Scientist: The target is the terminase from Bacillota.

Target sequence: MDIYLSINNREQLITLPVLPTEFRIQSGMKNDTYDTISQGEIKLIGMETLKSISIQSFFPSKDYSFLKDRTYKGWEYINMLESWKTRRVPIRLVISDTPVNMACTIESFEYGLQDGSGDIYYTLTLSEFKFIELGKRSV

Starting minibinder sequence: SEYAMLFKDGTANVYLDPPGYDKASHAKIKELTNNTIILDIEYEHKDGSITVKREEFDIKWLN

The two are predicted to dock like this:
């Protein structure tokens, strides 16, 4: 299993060097309820909400033996993700060996040093992003 | 097909293929309904000049 973040058809690609110990996909529905005289509350089933994920891990400052990818180091990862966030470009999230393959936006990106190693610990929160397909002119 | 990413400030990026394949054209959103969108699209030419053209599209909301 590997986690990939990319922009512009892999023009820039991050393979996470250290996987999170766990991750969870938030997948919800926007439902409503309605009060009735005879049945009390009834449920009105709505549409799916945008999926989200929060990734917690670190970016290595050293060439550890356990790294899944060595293309970048330390603050290089931070600078790339900050750049993607500032540019407001869509990010493709892929988790191999799972059905997770979706365009996302960064909701928040928190990072800092936690110990004397120089490794950068982070939390990256992504939300699903859906593009609009533009058809032919309506007139 | 063309695809759009809409921004909160009333602008958009327009892509020619699935997102992440091509450079985006910058646009301003002039009208958005459930079925149609009107965009003022900036077309950049090879000499660096920019032509702004108003385009109207039918919308297909992707799942």
């Amino acid at each position: 299993m590997d986690i990939y973040l990319s922009i512009n058809n892999r023009e820039q690609l991050i393979t996470l060097p250290v996987l999170p110990t766990e991750f969870r996909i938030q997948s919800g529905m926007k439902n409503d309820t309605y009060d009735t005289i005879s049945q009390g509350e009834i449920k009105l089933i709505g549409m799916e909400t945008l999926k989200s994920i929060s990734i917690q891990s670190f970016f290595p400052s050293k060439d550890y033996s356990f790294l899944k990818d060595r293309t970048y180091k330390g603050w290089e990862y931070i600078n790339m993700l900050e750049s993607w966030k500032t540019r407001r470009v869509p990010i493709r999230l892929v988790i191999s060996d799972t059905p997770v393959n979706m365009a996302c936006t960064i909701e928040s990106f928190e990072y800092g040093l936690q110990d004397g190693s120089g490794d950068i610990y982070y939390t990256l929160t992504l939300s699903e992003f859906k593009f609009i397909e533009l058809g032919k002119r309506s007139v | 097909s063309e695809y759009a990413m809409l921004f909160k400030d009333g602008t958009a990026n327009v892509y020619l293929d699935p997102p992440g394949y091509d450079k985006a054209s910058h646009a301003k959103i002039k009208e958005l309904t459930n079925n149609t969108i009107i965009l003022d699209i900036e077309y950049e030419h090879k000499d660096g000049s920019i032509t702004v053209k108003r385009e109207e599209f039918d919308i297909k909301w992707l799942n």

Colleague: All structures and outcomes here are computed predictions, with no experiment to confirm them.

Scientist: What happens with P18F and L62R? The binder's loop residue P18 has no steady target contact, while L62, in strand 5, rests on target F131 and E133.

Colleague: Predicted binding is stronger, and this variant becomes the running best. F18 reaches target N9. R62 keeps the packing on target F131, adds a backbone hydrogen bond to it, and forms a salt bridge with E133. Pairing opposite charges plausibly helps, though either edit could be responsible.

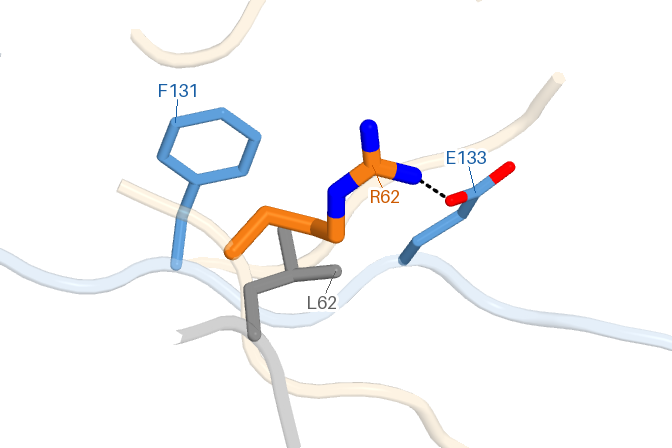
L62R beside target F131 and E133, with the old side chain gray, the new one orange and target residues blue. Here and below, any dashes link polar atoms that lie close in one sampled model; the text follows the consensus of the predictions, so the two can differ.

Scientist: How about S1F, Y3F, A4L and E56A? S1 hydrogen-bonds to target E133, and Y3 touches F131 and E133. A4 pairs with the backbone of target I132 and touches L134, while E56 pairs with and touches S138.

Colleague: The modelled interface deteriorates. L4 adds packing on target I132, but F1 loses the hydrogen bond, F3 loses target F131, and A56 keeps only its backbone bond. Together, the losses may outweigh the added hydrophobic contact.

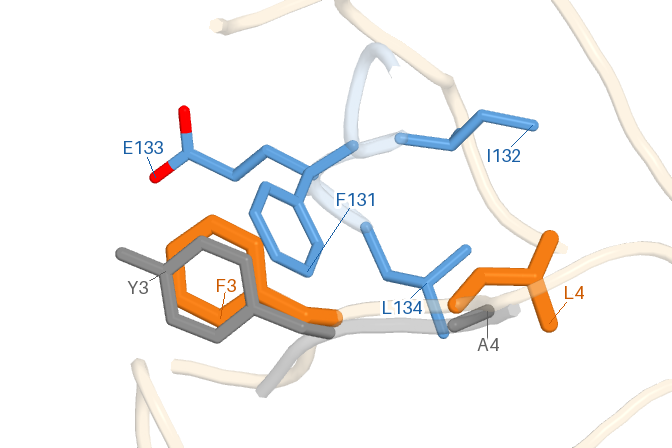
Y3F and A4L beside target F131, I132, E133 and L134.

Scientist: And Y3I with L6M, in strand 1? Y3 lies against target F131 and E133, and L6 against I132.

Colleague: Predicted binding is about the same, so neither edit is kept. Both new side chains touch the same partners, suggesting that other hydrophobic shapes can serve here.

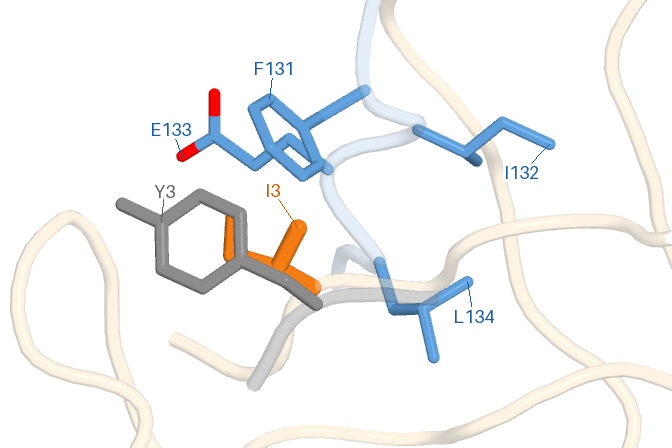
Y3I beside target F131, I132, E133 and L134.

Scientist: The binder's loop residue P19 leans on target F131. What does P19D do?

Colleague: The predicted effect is roughly neutral, and P19 stays. D19 has no steady contact and binder F18 leaves target N9, but binder Y21 finds target V89 and P90. The loop seems to trade one set of contacts for another.

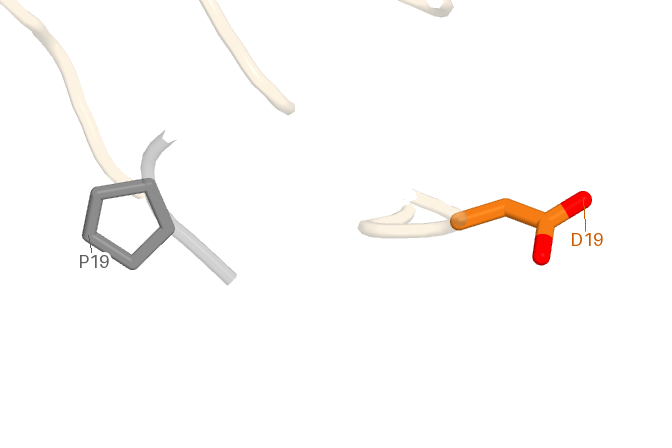
P19D, with the old binder laid onto the new pose and no target residue close enough to draw.

Scientist: What about E2Q, F57L, D58P and R62E? E2 pairs with the backbone of target L134, and F57 touches L134 and R137. D58 hydrogen-bonds to target G135, K136 and S138, and R62 bridges to E133.

Colleague: That variant is a poorer predicted binder. Q2 and L57 keep their contacts, but P58 loses the bonds to target K136 and S138, and E62 puts a negative charge beside target E133. Repulsion and proline's missing amide hydrogen are both plausible causes.

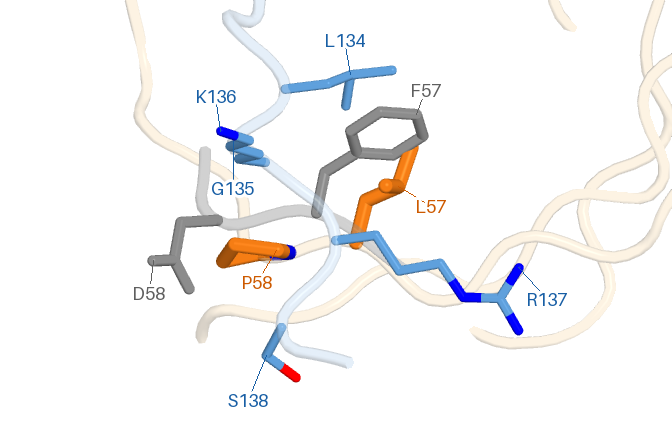
D58P and F57L beside target L134 through S138.

Scientist: Take M5Q with F57Y. M5, in strand 1, sits against target P90 and F129, and F57 against L134 and R137.

Colleague: The pair is computed to be unfavorable. Q5 keeps its partners and hydrogen-bonds to the backbone of target R88. Y57 exchanges target R137 for G135 and K136, and the salt bridge to R137 passes from binder E55 to E56. Placing polar groups against hydrophobic residues may cost more than the new bond returns.

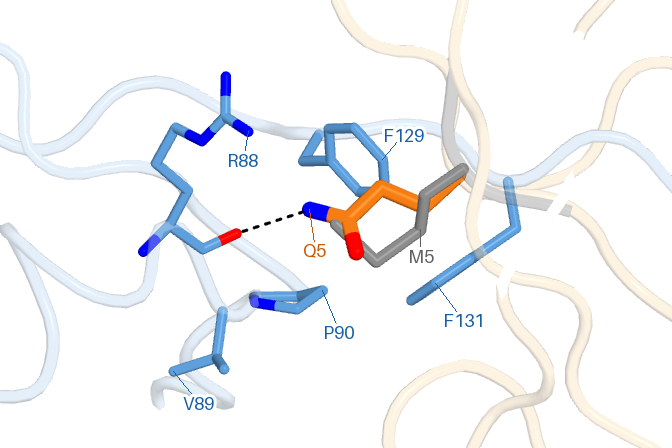
M5Q beside target R88, V89, P90, F129 and F131.

Scientist: F7, in strand 1, lies along target R88. How does F7Y fare?

Colleague: Predicted binding is essentially unchanged, so F7 remains. Y7 still touches R88, although binder F18 and R62 lose some packing. The ring probably supplies the contact, with little use for a hydroxyl.

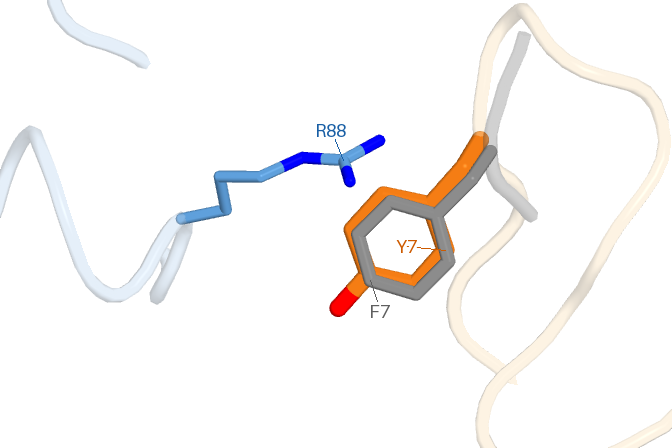
F7Y beside target R88.

Scientist: Its neighbor L6 touches target I132. What comes of L6P?

Colleague: The modelled interface improves, and P6 joins the running best. It still touches I132, while binder Y3 loses target F131, so the contacts don't explain the gain. Proline might hold the backbone in a suitable shape.

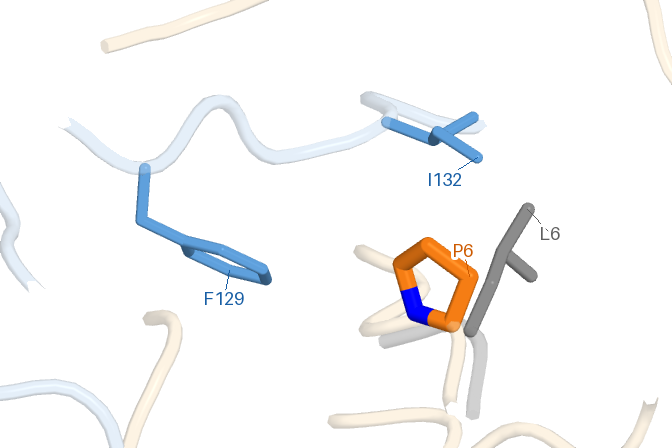
L6P beside target F129 and I132.

Scientist: And E56W with F57W, in strand 5? In the running best, E56 touches target S138 and F57 touches L134.

Colleague: Predicted binding is weaker. W56 only grazes target R137 and S138, while W57 spreads over L134, G135 and R137. The large rings may fit awkwardly, or removing an acid near target R137 may be costly.

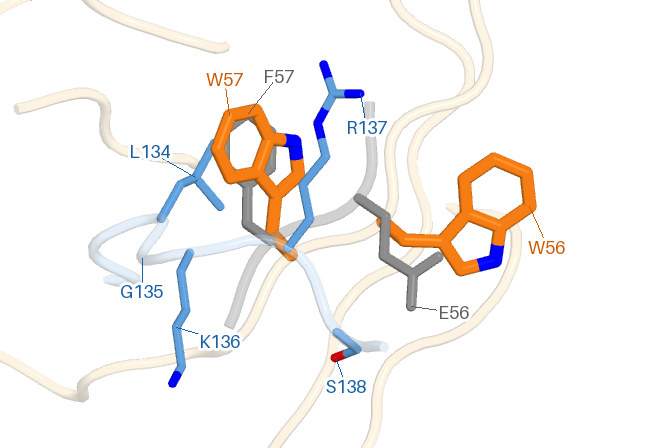
F57W and E56W beside target L134 through S138.

Scientist: What about Y21K with F57I? Loop residue Y21 rests on target N8 and makes a backbone hydrogen bond to it, and F57 touches target L134.

Colleague: This is a better predicted binder, and both edits carry forward. K21 keeps just the backbone bond, while I57 contacts target L134, G135 and R137. Binder Y3 regains target F131, and binder G20 bonds to target R87. W57 reached the same partners as I57, so shape may matter more than reach, though neither edit is isolated.

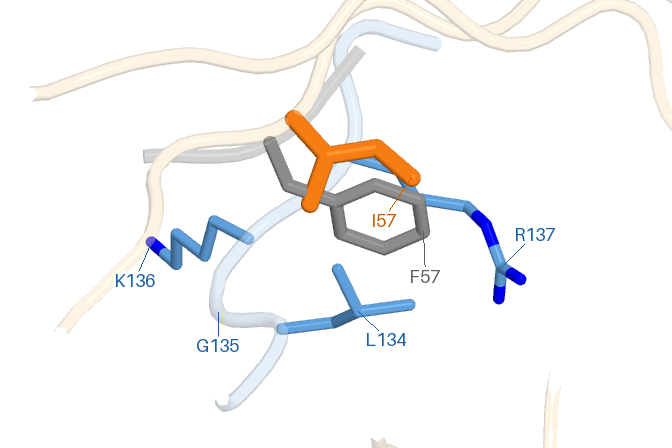
F57I beside target L134, G135, K136 and R137.

Scientist: How do F18Y and I59L fare? F18 now lies against target N8 and N9, and I59, in strand 5, against I132.

Colleague: The predicted effect is strongly negative. The binder shifts, Y18 has no steady contact, and L59 only brushes I132. Binder E2 loses its salt bridge to target R137, and binder D22 approaches the like-charged target E11. Either the added hydroxyl or the altered branching could upset the fit.

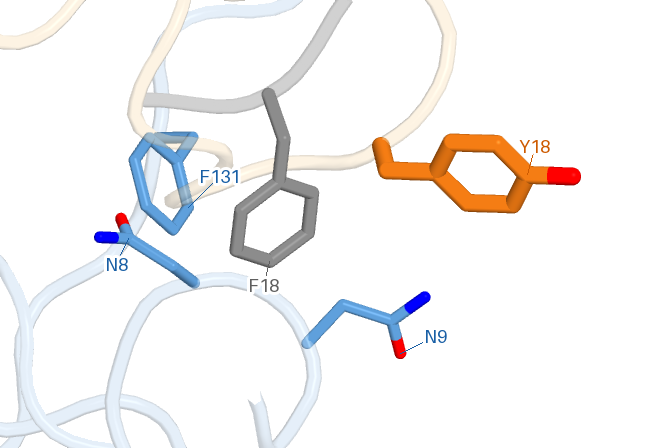
F18Y with target N8, N9 and F131.

Scientist: And Y3F with I59M? Y3 contacts target F131 and E133, and I59 contacts I132.

Colleague: Predicted binding is far weaker. The binder cannot be placed reliably, so there are no new contacts to interpret. Replacing I59 is common to this variant and the previous one, hinting that its branched shape matters, but Y3F has also appeared in a poorer variant.

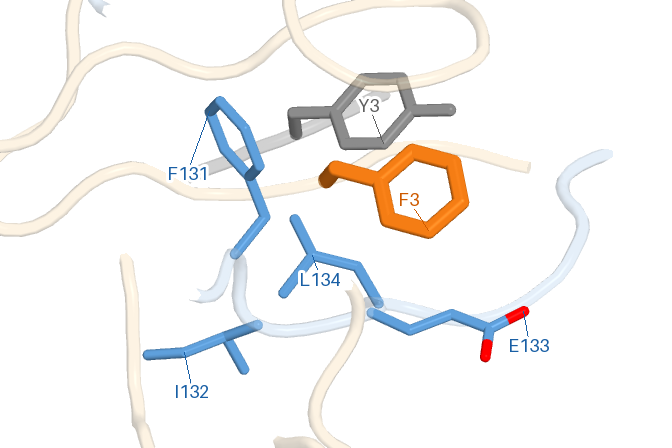
Y3F with target F131, I132, E133 and L134.

Scientist: Consider E2Y with F18Y. E2, in strand 1, pairs with and touches target L134 and bridges to R137, while F18 touches N8 and N9.

Colleague: The modelled interface deteriorates sharply, leaving no trustworthy arrangement of the chains. Tyrosine cannot replace the salt bridge, which may contribute, but F18Y is again a suspect.

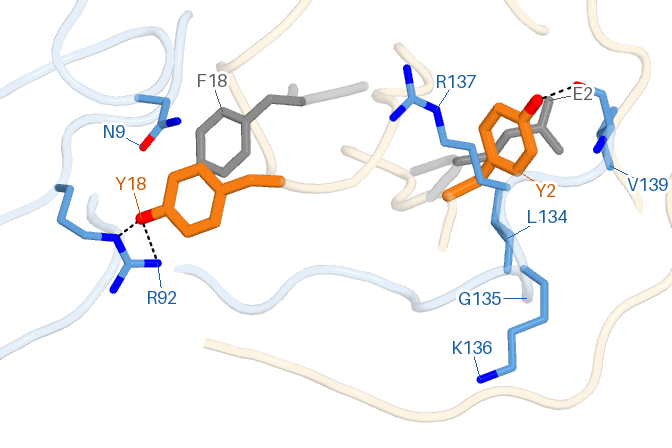
E2Y and F18Y with target residues including N9, R92, L134 and R137.

Scientist: What if P6L and I57F restore the starting residues? P6 now touches target F129 and I132, and I57 touches L134, G135 and R137.

Colleague: The reversal is computed to be unfavorable. L6 loses target F129, and F57 loses target G135. That agrees with the earlier gains and suggests the smaller residues fit more closely.

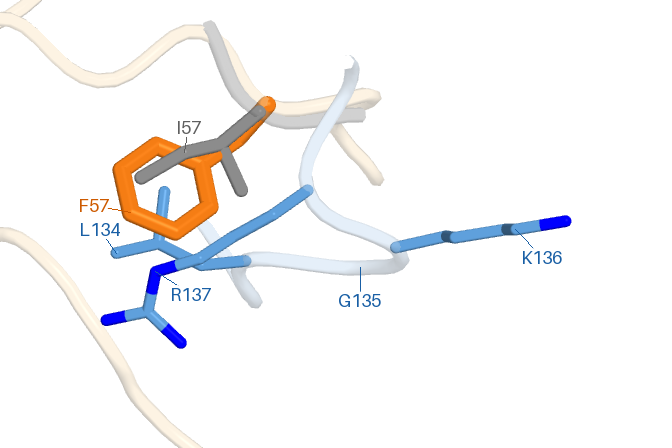
I57F beside target L134, G135, K136 and R137.

Scientist: How about E2I, I41V, E55M and K60D? Target R137 forms a salt bridge with E2, touches E55 and grazes I41 in strand 4. The backbones of E2 and K60 pair with target L134 and E133, respectively.

Colleague: It is a much poorer predicted binder, and its placement is too uncertain to read contacts from. Removing acids around target R137 while adding one near target E133 plausibly spoils the charge match.

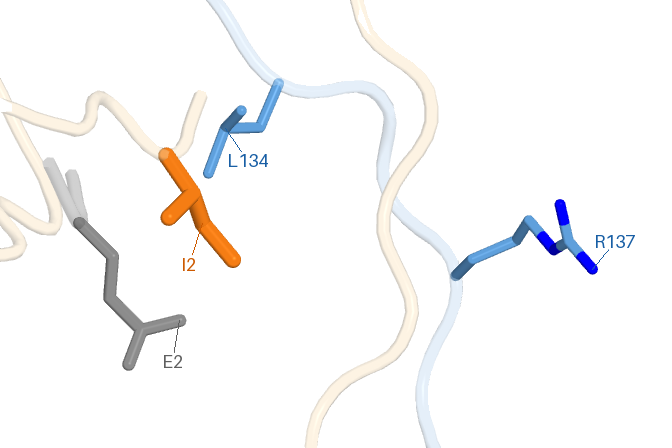
E2I with target L134 and R137.

Scientist: What do L16K, P19N, G20L and S25H do? L16 and S25, in strands 2 and 3, have no steady target contact. In the loop between them, P19 touches target P90 and F131, and G20's backbone bonds to target N8 and R87.

Colleague: The predicted effect is positive, and all four are kept. L20 retains the bond to target N8 and nestles against N8 and V89. K16 makes no steady contact, while N19 and H25 skim target N8 and R137, respectively. Binder F18 moves from target N9 to F131, and binder K21 gains a salt bridge with target E11, though binder D22 loses one with target R87. The rearranged loop probably fits better, but no single edit can take the credit.

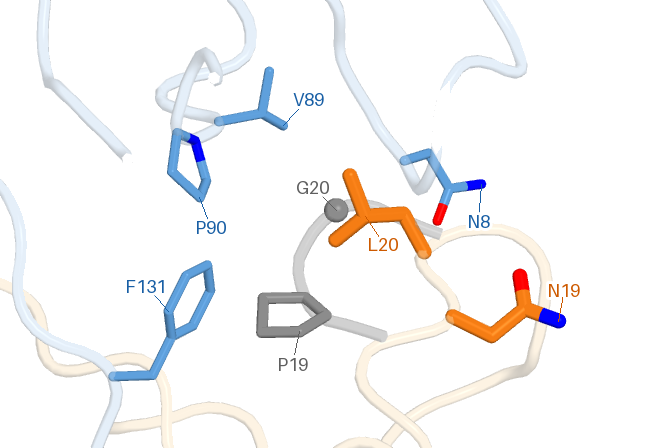
G20L and P19N beside target N8, V89, P90 and F131.

Scientist: Which design is best overall?

Colleague: That one, with far stronger predicted binding than the start. It carries L6P, L16K, P18F, P19N, G20L, Y21K, S25H, F57I and L62R.

Final sequence: SEYAMPFKDGTANVYKDFNLKDKAHHAKIKELTNNTIILDIEYEHKDGSITVKREEIDIKWRN

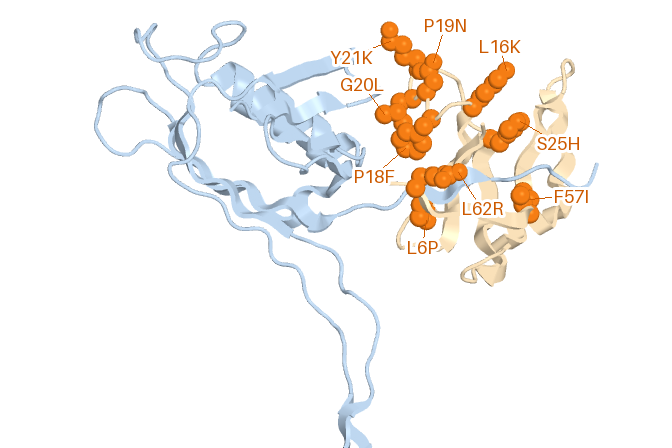
The final complex, with the target pale blue, the binder pale orange and side chains that differ from the start as orange spheres.

Scientist: So what does this target want from a binder?

Colleague: The predictions favor two strands pairing with the target's F131 to G135 stretch, through the backbones of binder E2, A4, D58, K60 and R62. Hydrophobic side chains cover that pairing: binder A4, P6, I59 and W61 meet target I132, I57 meets target L134, and Y3 and F18 meet target F131. Nearby, binder M5 and L20 cover target P90 and V89, and either aromatic ring tried at binder position 7 suits target R88.

They also favor complementary charges, with an acid at binder position 2 for target R137 and basic residues at 62 and 21 for target E133 and E11.

Variants fare worse in the predictions when they put acids near target E133, replace binder E2 or I59, or carry Y3F, F18Y, D58P or a larger ring at binder position 57. Those warnings all come from combined edits, and L6P is the only predicted gain traced to a single edit.